# Fitting a helical minibinder to an AAA+ ATPase domain

How can a small protein cover a greasy patch with charged groups all around it? The target, an ORC1/DEAH AAA+ ATPase domain-containing protein from Chloroflexota, posed that problem with a site where leucines, methionine and tryptophans lay beside acidic and basic side chains. All structures and outcomes here were computed, so every effect on binding is a prediction.

Target sequence: MTHSPFRKHIFIENAFEKRFQAMLHAAWHNRSWHVIVADPGAGKTMGIRDMQKKAGSRTVLAVVAPKNNDDEQALGDQIFTALGLPLRGHWRTRKPKLMGYLHQYGTECLIVDDAHDLSLEHLMFIKEVTDQGRLQYDHPLGLCLVAAGRGNTIPLKLTLDQPDPTWLQ

Starting binder, 87 residues in three helices: MSEEERRRRFDEIVRRLEKISDEALEEVEREYGEEEDPEVVAEVLKRYIAERVSKYPELRNPMLIMLVVIYFLLKFFKKLREEEAEQ

This is the structural model for those sequences.
């Protein structure tokens, strides 16, 4: 029996593929943030694609973390491209519009593959977007960060739906 | 505050957090390098980072600390994967 301070989030222990799919679905359904550490070749692309087919590719939006480019624009451009939007204009002009587009297209979950390549600037940018979504649009956004690790690593679940500092103690 | 000054303060915060993260990575690898349960690693990292970040009032934003924990966890497993590939 396992007790967690984040009791509203269910730990799911399944076969590797079932656990991966369950964590993706949980992030989408609960609009929560999950970190998944998995073997990069173990069918995760198929799992993401299958989920997108069921939900819509803009509802469950998938991008790849930019390699060797720590600039927030590099990640933002991936999101614009995944939405099917042009990269016209300066990033400064496009950045404040991004969450509006995610809201307009009804995006419910963002999946970032190869998340081990993310910089702190990328992560802070994601925080800015999700804050804008919550505060300006009443639009919570689920996030799933999929990182390379050991092939049988169990997915990790971090809950950010309560900005309560209890986990800092 | 000018845009240039704001960027410089941001860069300093990031540099400090990266240093804290590197120190935590070294400690966690030394004590938990054989640990395969990422939830155990995450709890250790949360404690380790929170202790060090608490020294800086500007870093006591819980969402920022969570982002640092996430960032560090991602780097931890990247490093473990790279070490396995070297064998």
């Amino acid at each position: 029996m396992t007790h967690s301070p984040f009791r509203k989030h269910i730990f799911i222990e399944n076969a590797f593929e079932k656990r991966f799919q369950a964590m993706l679905h949980a992030a989408w359904h609960n609009r929560s943030w999950h970190v998944i550490v998995a073997d990069p070749g173990a069918g995760k692309t198929m799992g993401i694609r299958d989920m997108q087919k069921k939900a819509g590719s803009r509802t469950v939006l998938a991008v790849v973390a930019p390699k060797n480019n720590d600039d927030e624009q590099a990640l933002g451009d991936q999101i614009f491209t995944a939405l099917g939007l042009p990269l016209r204009g300066h990033w400064r002009t496009r950045k404040p519009k991004l969450m509006g587009y995610l809201h307009q297209y009804g995006t419910e979950c963002l999946i970032v593959d190869d998340a081990h390549d993310l910089s702190l600037e990328h992560l802070m940018f994601i925080k800015e977007v999700t804050d804008q979504g919550r505060l300006q649009y009443d639009h919570p956004l689920g996030l799933c960060l999929v990182a390379a690790g050991r092939g049988n690593t169990i997915p990790l679940k971090l809950t950010l739906d309560q900005p309560d500092p209890t986990w800092l103690q | 505050m000018s845009e240039e000054e704001r960027r410089r303060r941001f860069d300093e915060i990031v540099r400090r957090l990266e240093k804290i993260s590197d120190e935590a990575l070294e400690e966690v690898e030394r004590e938990y390098g054989e640990e395969e349960d990422p939830e155990v690693v995450a709890e250790v990292l949360k404690r380790y980072i929170a202790e060090r970040v608490s020294k800086y009032p500007e870093l006591r934003n819980p969402m920022l600390i969570m982002l640092v924990v996430i960032y560090f966890l991602l780097k931890f497993f990247k490093k473990l994967r790279e070490e396995e590939a070297e064998q």

Each variant was built on the best design so far, the incumbent, and compared with it. Substitutions always refer to the binder.

## 1. Y71L

Binder Tyr71, in helix 3, lay against target Ser119, Leu120 and Leu123. The leucine variant underperformed in silico and could not be placed reliably on the target. Leucine is hydrophobic too, so the position probably needed something more, such as tyrosine's reach, flat ring or hydroxyl.

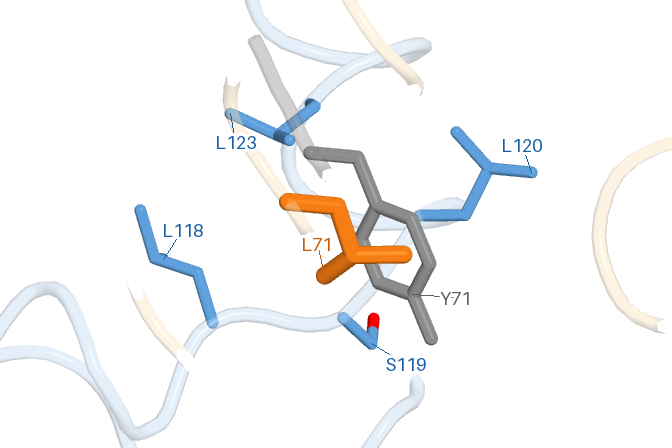
Y71L beside target Leu118, Ser119, Leu120 and Leu123, with the old side chain gray, the new one orange and target residues blue. The close-ups each come from a single predicted structure, whose polar contacts are dashed; the text goes by what most predictions agree on, which may be fewer bonds.

## 2. L64A

Leu64, early in helix 3, rested on target Met124. With alanine there, the design underperformed in silico, and its binding mode became uncertain. A methyl group presumably left too much of the methionine uncovered.

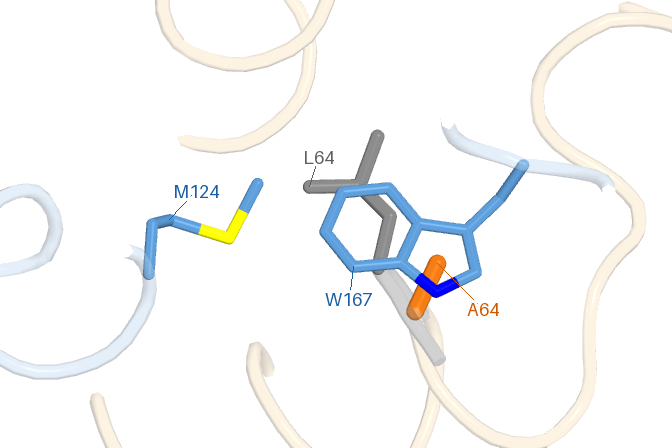
L64A with target Met124 and Trp167.

## 3. E39Q+P62I+L74M

Glu39 in helix 2 touched target Leu156, while in helix 3 Pro62 met target Leu168 and Leu74 met Ala115 and His116. This variant underperformed badly in silico, yielding no dependable complex. Flexible methionine may have fitted less snugly than leucine, but the three effects could not be separated.

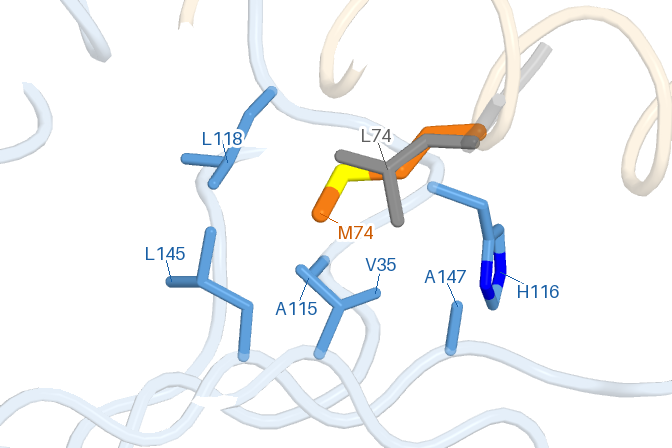
L74M among target Val35, Ala115, His116, Leu118, Leu145 and Ala147.

## 4. P62Y+L80Y+R81L

Along helix 3, Pro62 contacted target Leu168, Leu80 grazed Arg150, and Arg81 leaned on Ala148. The combination underperformed by a wide margin in silico. Its placement was too uncertain to read contacts from, though two added aromatic rings could have been hard to accommodate.

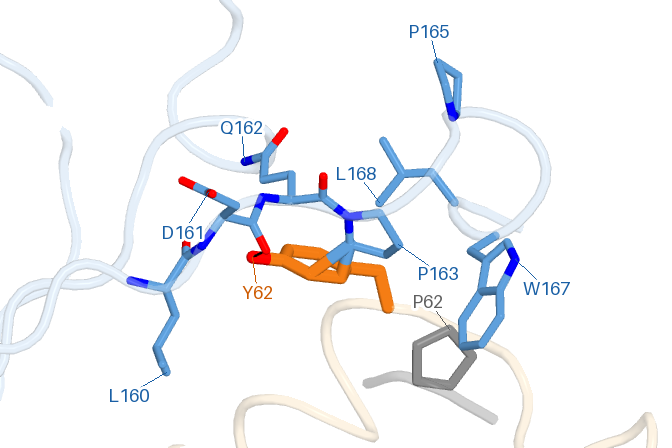
P62Y near target Leu160, Pro163, Trp167 and Leu168.

## 5. S21V+E29M+E36M

Ser21 and Glu29 in helix 1 had no lasting contact with the target, whereas Glu36, in the following loop, formed a salt bridge with target Arg150. The variant outperformed the start in silico and became the incumbent.

None of the new side chains engaged the target steadily, so contacts did not explain the gain. Packing within the binder may have improved. The salt bridge was evidently expendable in this combination.

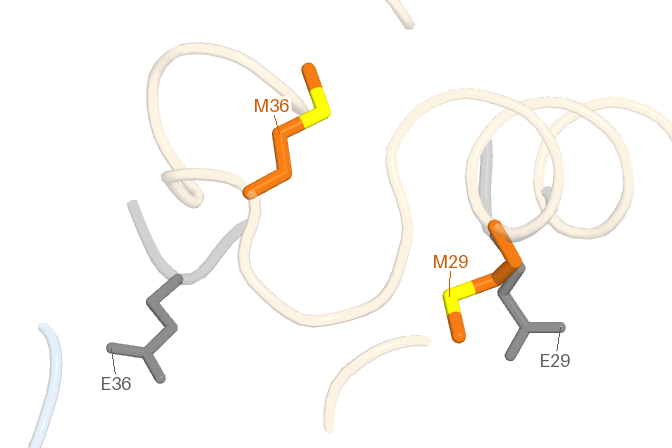
E36M and E29M, with the old binder laid onto the new pose and no target residue close enough to draw.

## 6. A50G+M63N+R81M

Ala50 in helix 2 was clear of the target. In helix 3, Met63 touched target Lys127, and Arg81 lay on Ala148 and by now hydrogen-bonded to the Gly149 backbone. In silico this set outperformed the incumbent, and all three substitutions were carried forward.

Gly50 stayed out of contact and Asn63 still met target Lys127. Met81 gave up the hydrogen bond but covered both His116 and Ala148. Binder Ile65 also picked up target Trp167, and binder Leu73 reached Ile12. Broader nonpolar packing plausibly helped, though no single substitution could be credited.

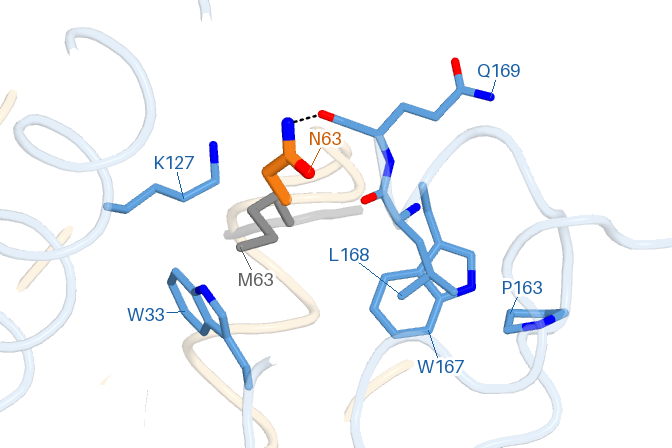
M63N with target Trp33, Lys127, Pro163, Trp167 and Leu168.

## 7. L67Y+K78Y+E84D

In helix 3, Leu67 nestled among target Trp33, Leu123, Met124 and Lys127. Lys78 touched target His116 and paired with Asp117, and Glu84 lay against Arg150. The variant heavily underperformed in silico.

The binder shifted. Tyr67 missed target Met124, Tyr78 reached Ala148 but had no charge to offer Asp117, and binder Leu74 slipped off His116. New contacts, including a salt bridge from Asp84 to target Arg150, did not compensate. The bulky rings may have pushed the helix out of its seat.

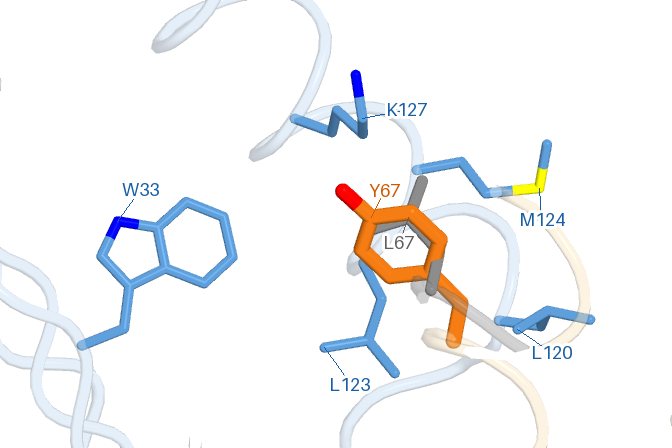
L67Y among target Trp33, Leu120, Leu123, Met124 and Lys127.

## 8. M66I+L67K+V69I

Midway along helix 3, Met66 touched target Ile10 and Lys127, Leu67 occupied its cluster around target Leu123, and Val69 met Leu160. These substitutions sharply underperformed in silico and left no trustworthy pose. One suspect was Lys67, which brought a positive charge to a mostly nonpolar spot beside target Lys127.

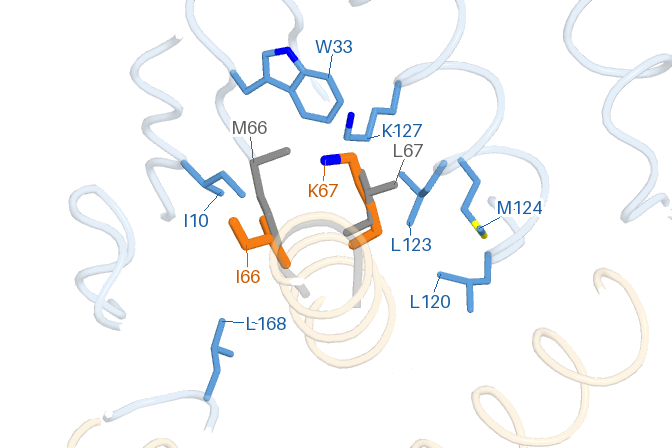
L67K and M66I with target Ile10, Trp33, Leu123, Met124 and Lys127.

## 9. L64E+Y71F+E84D

Leu64 covered target Met124, Tyr71 spanned Ser119, Leu120 and Leu123, and Glu84 touched Arg150. In silico, the variant underperformed by a large margin.

Phe71 kept tyrosine's partners and Asp84 formed a salt bridge with target Arg150, but Glu64 disengaged. The pose moved, taking binder Leu17 and Glu18 off target Leu120 and bringing binder Glu3 near the like-charged Glu128. Losing the cover on Met124 was a plausible cause, consistent with L64A.

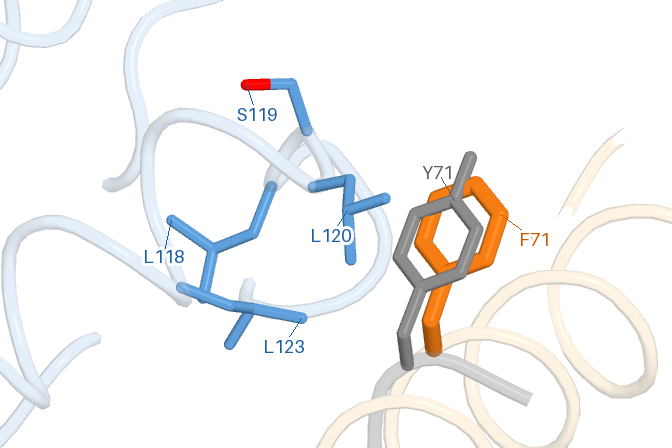
Y71F beside target Leu118, Ser119, Leu120 and Leu123.

## 10. E18A+P62M+L80Q

Glu18 in helix 1 leaned on target Leu120, Pro62 no longer had a steady partner, and Leu80 touched target Ile154. The trio greatly underperformed in silico, with no well-defined binding mode. Less nonpolar contact at positions 18 and 80 might have contributed, as might losing the proline.

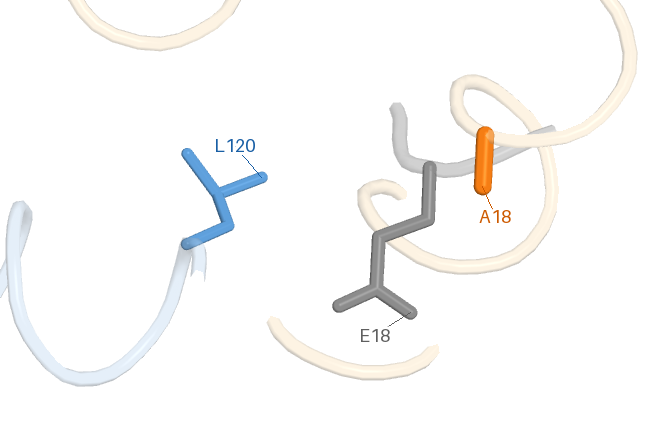
E18A near target Leu120, with the variant laid onto the earlier design's pose.

## 11. L17H+N63Y+Y71M

Leu17 in helix 1 and Tyr71 both pressed on target Leu120, with Tyr71 also meeting Ser119 and Leu123, while Asn63 touched Lys127. This design underperformed severely in silico and did not dock convincingly. Changing two partners of Leu120 at once, one to a polar residue, may have undermined that patch.

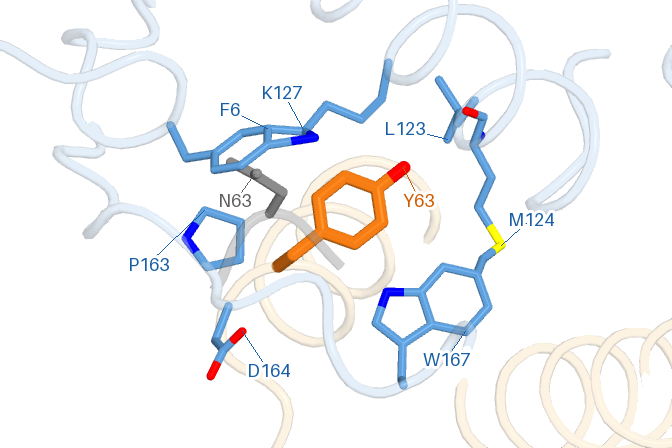
N63Y with target Phe6, Met124, Lys127, Pro163 and Trp167.

## 12. A42M+L67T+Y71A

Ala42 in helix 2 only brushed target Leu158, while Leu67 and Tyr71 shared target Leu123 and covered its neighbors. The incumbent far outperformed this variant in silico. No reliable complex emerged, probably because threonine and alanine removed much of the central packing surface, although Met42 could also have interfered.

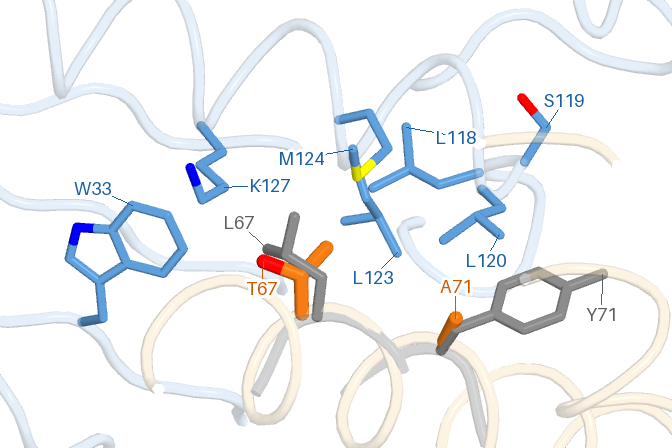
L67T and Y71A with target Trp33, Ser119, Leu120, Leu123, Met124 and Lys127.

## 13. P62I

Pro62, at the start of helix 3, had no consistent target contact in the incumbent. Isoleucine alone underperformed in silico. It found no partner either, and distant binder Met81 lost target His116. Proline's rigid backbone may have helped set up the helix, which would also fit the earlier combinations that replaced it.

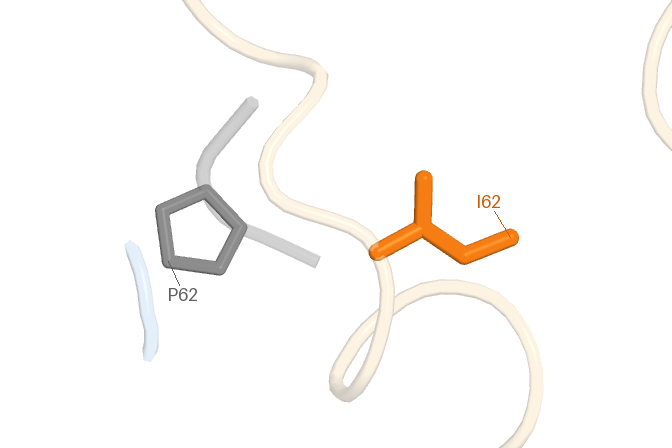
P62I, with the old binder laid onto the new pose and no target residue close enough to draw.

## 14. E84R

Glu84, near the end of helix 3, sat against target Arg150. The charge reversal roughly matched the incumbent in silico and was not kept. Arg84 lay close to the target's positive charge, but water and side-chain flexibility likely softened the repulsion at this edge.

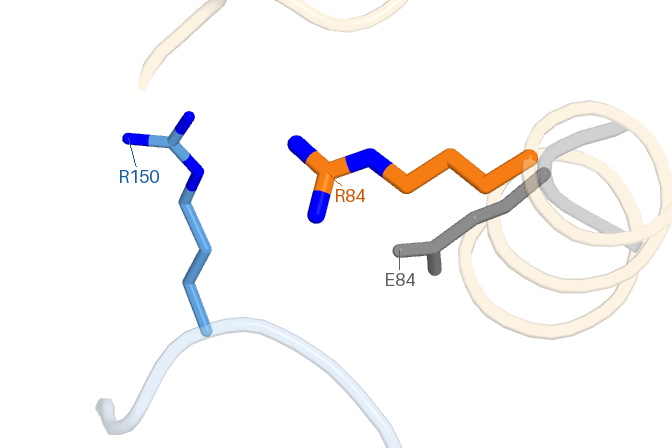
E84R near target Arg150, with the old binder laid onto the new pose.

## 15. L45Y+L73M+L74S

Leu45 in helix 2 made no regular target contact. In helix 3, Leu73 met target Ile12 and Leu158, and Leu74 met Ala115 and His116. The result underperformed drastically in silico, and its pose was unresolved. Small, polar Ser74 may have left a gap, or Tyr45 may have disturbed the binder's fold.

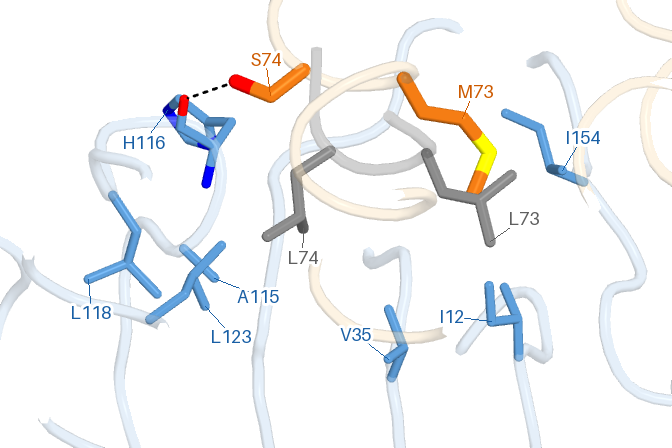
L74S and L73M with target Ile12, Val35, Ala115, His116 and Ile154.

## 16. E3Q+P38A+Y71Q

Glu3 in helix 1 formed a salt bridge with target Arg92, Pro38 in helix 2 touched Pro155 and Leu156, and Tyr71 lay across Ser119, Leu120 and Leu123. The variant underperformed in silico. Gln3 and Ala38 both lost contact, while Gln71 kept the leucines but not the serine. Any of these losses could have mattered.

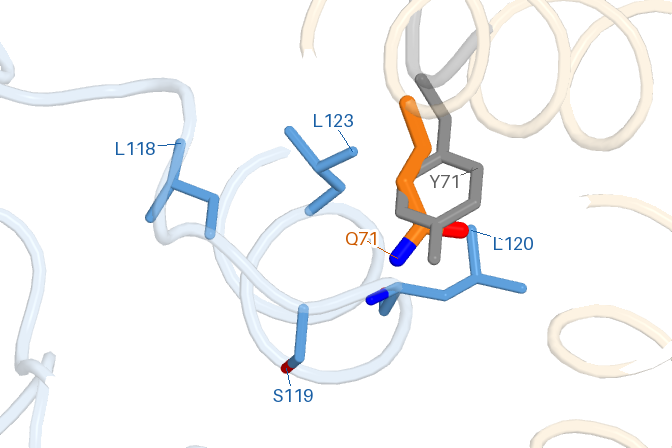
Y71Q beside target Leu118, Ser119, Leu120 and Leu123.

## 17. V41A

Val41 in helix 2 rested on target Leu156. The alanine variant outperformed the incumbent in silico and replaced it.

Ala41 had no persistent target contact, but binder Leu73 now reached Leu156, while binder Met81 lost His116. Trimming the valine may have let helix 3 settle against Leu156, and alanine also suits helices better than branched valine does.

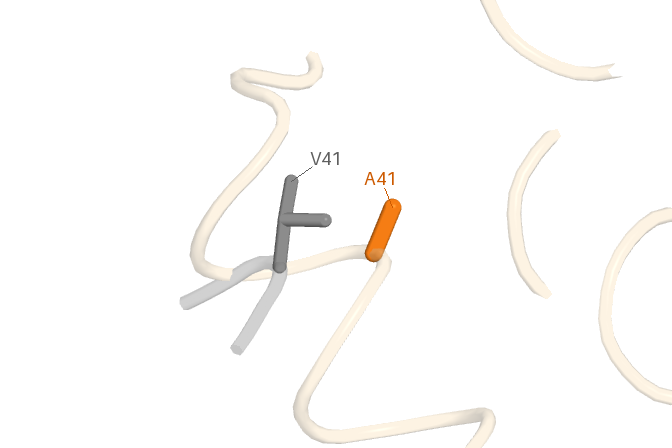
V41A, with the old binder laid onto the new pose and no target residue close enough to draw.

## What the target wants from a binder

The best design was variant 17, carrying S21V+E29M+E36M+V41A+A50G+M63N+R81M. It far outperformed the start in silico, with a confidently predicted interface.

Final sequence: MSEEERRRRFDEIVRRLEKIVDEALEEVMREYGEEMDPEVAAEVLKRYIGERVSKYPELRNPNLIMLVVIYFLLKFFKKLMEEEAEQ

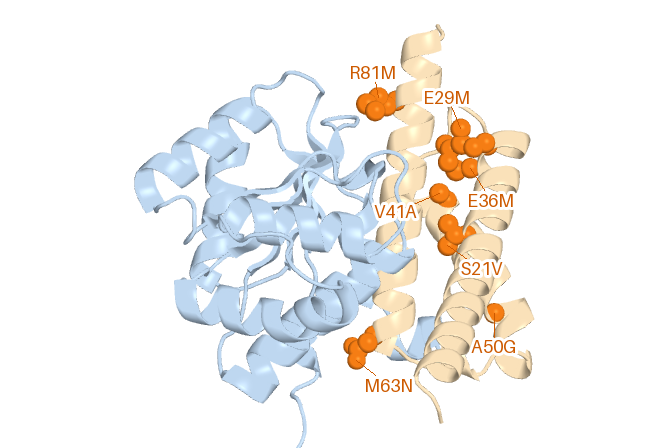
The whole final complex, with the target pale blue, the binder pale orange and side chains that differ from the start as orange spheres.

The predictions favored a hydrophobic face on helix 3. Single substitutions supported a sizable nonpolar residue at binder position 64, over target Met124, and tyrosine at 71, over Ser119, Leu120 and Leu123. Leucines at 67 and 74 looked important too, though they were only changed in combinations. Binder Ile70, Leu73 and Phe77 extended that face across target Ile10, Val37 and Leu156, and helix 1 helped cover Leu120 and Met124.

Away from that face, the models preferred proline at binder position 62 and small alanine at 41. Binder Arg7 and Lys78 retained salt bridges to target Glu121 and Asp117, although neither was tested alone. Charge pairing with target Arg150 appeared optional.

The predictions argued against shrinking or charging the central hydrophobic residues, and against combinations that crowded in new aromatic rings. The gains came from changes around that core, which left its leucines and tyrosine intact.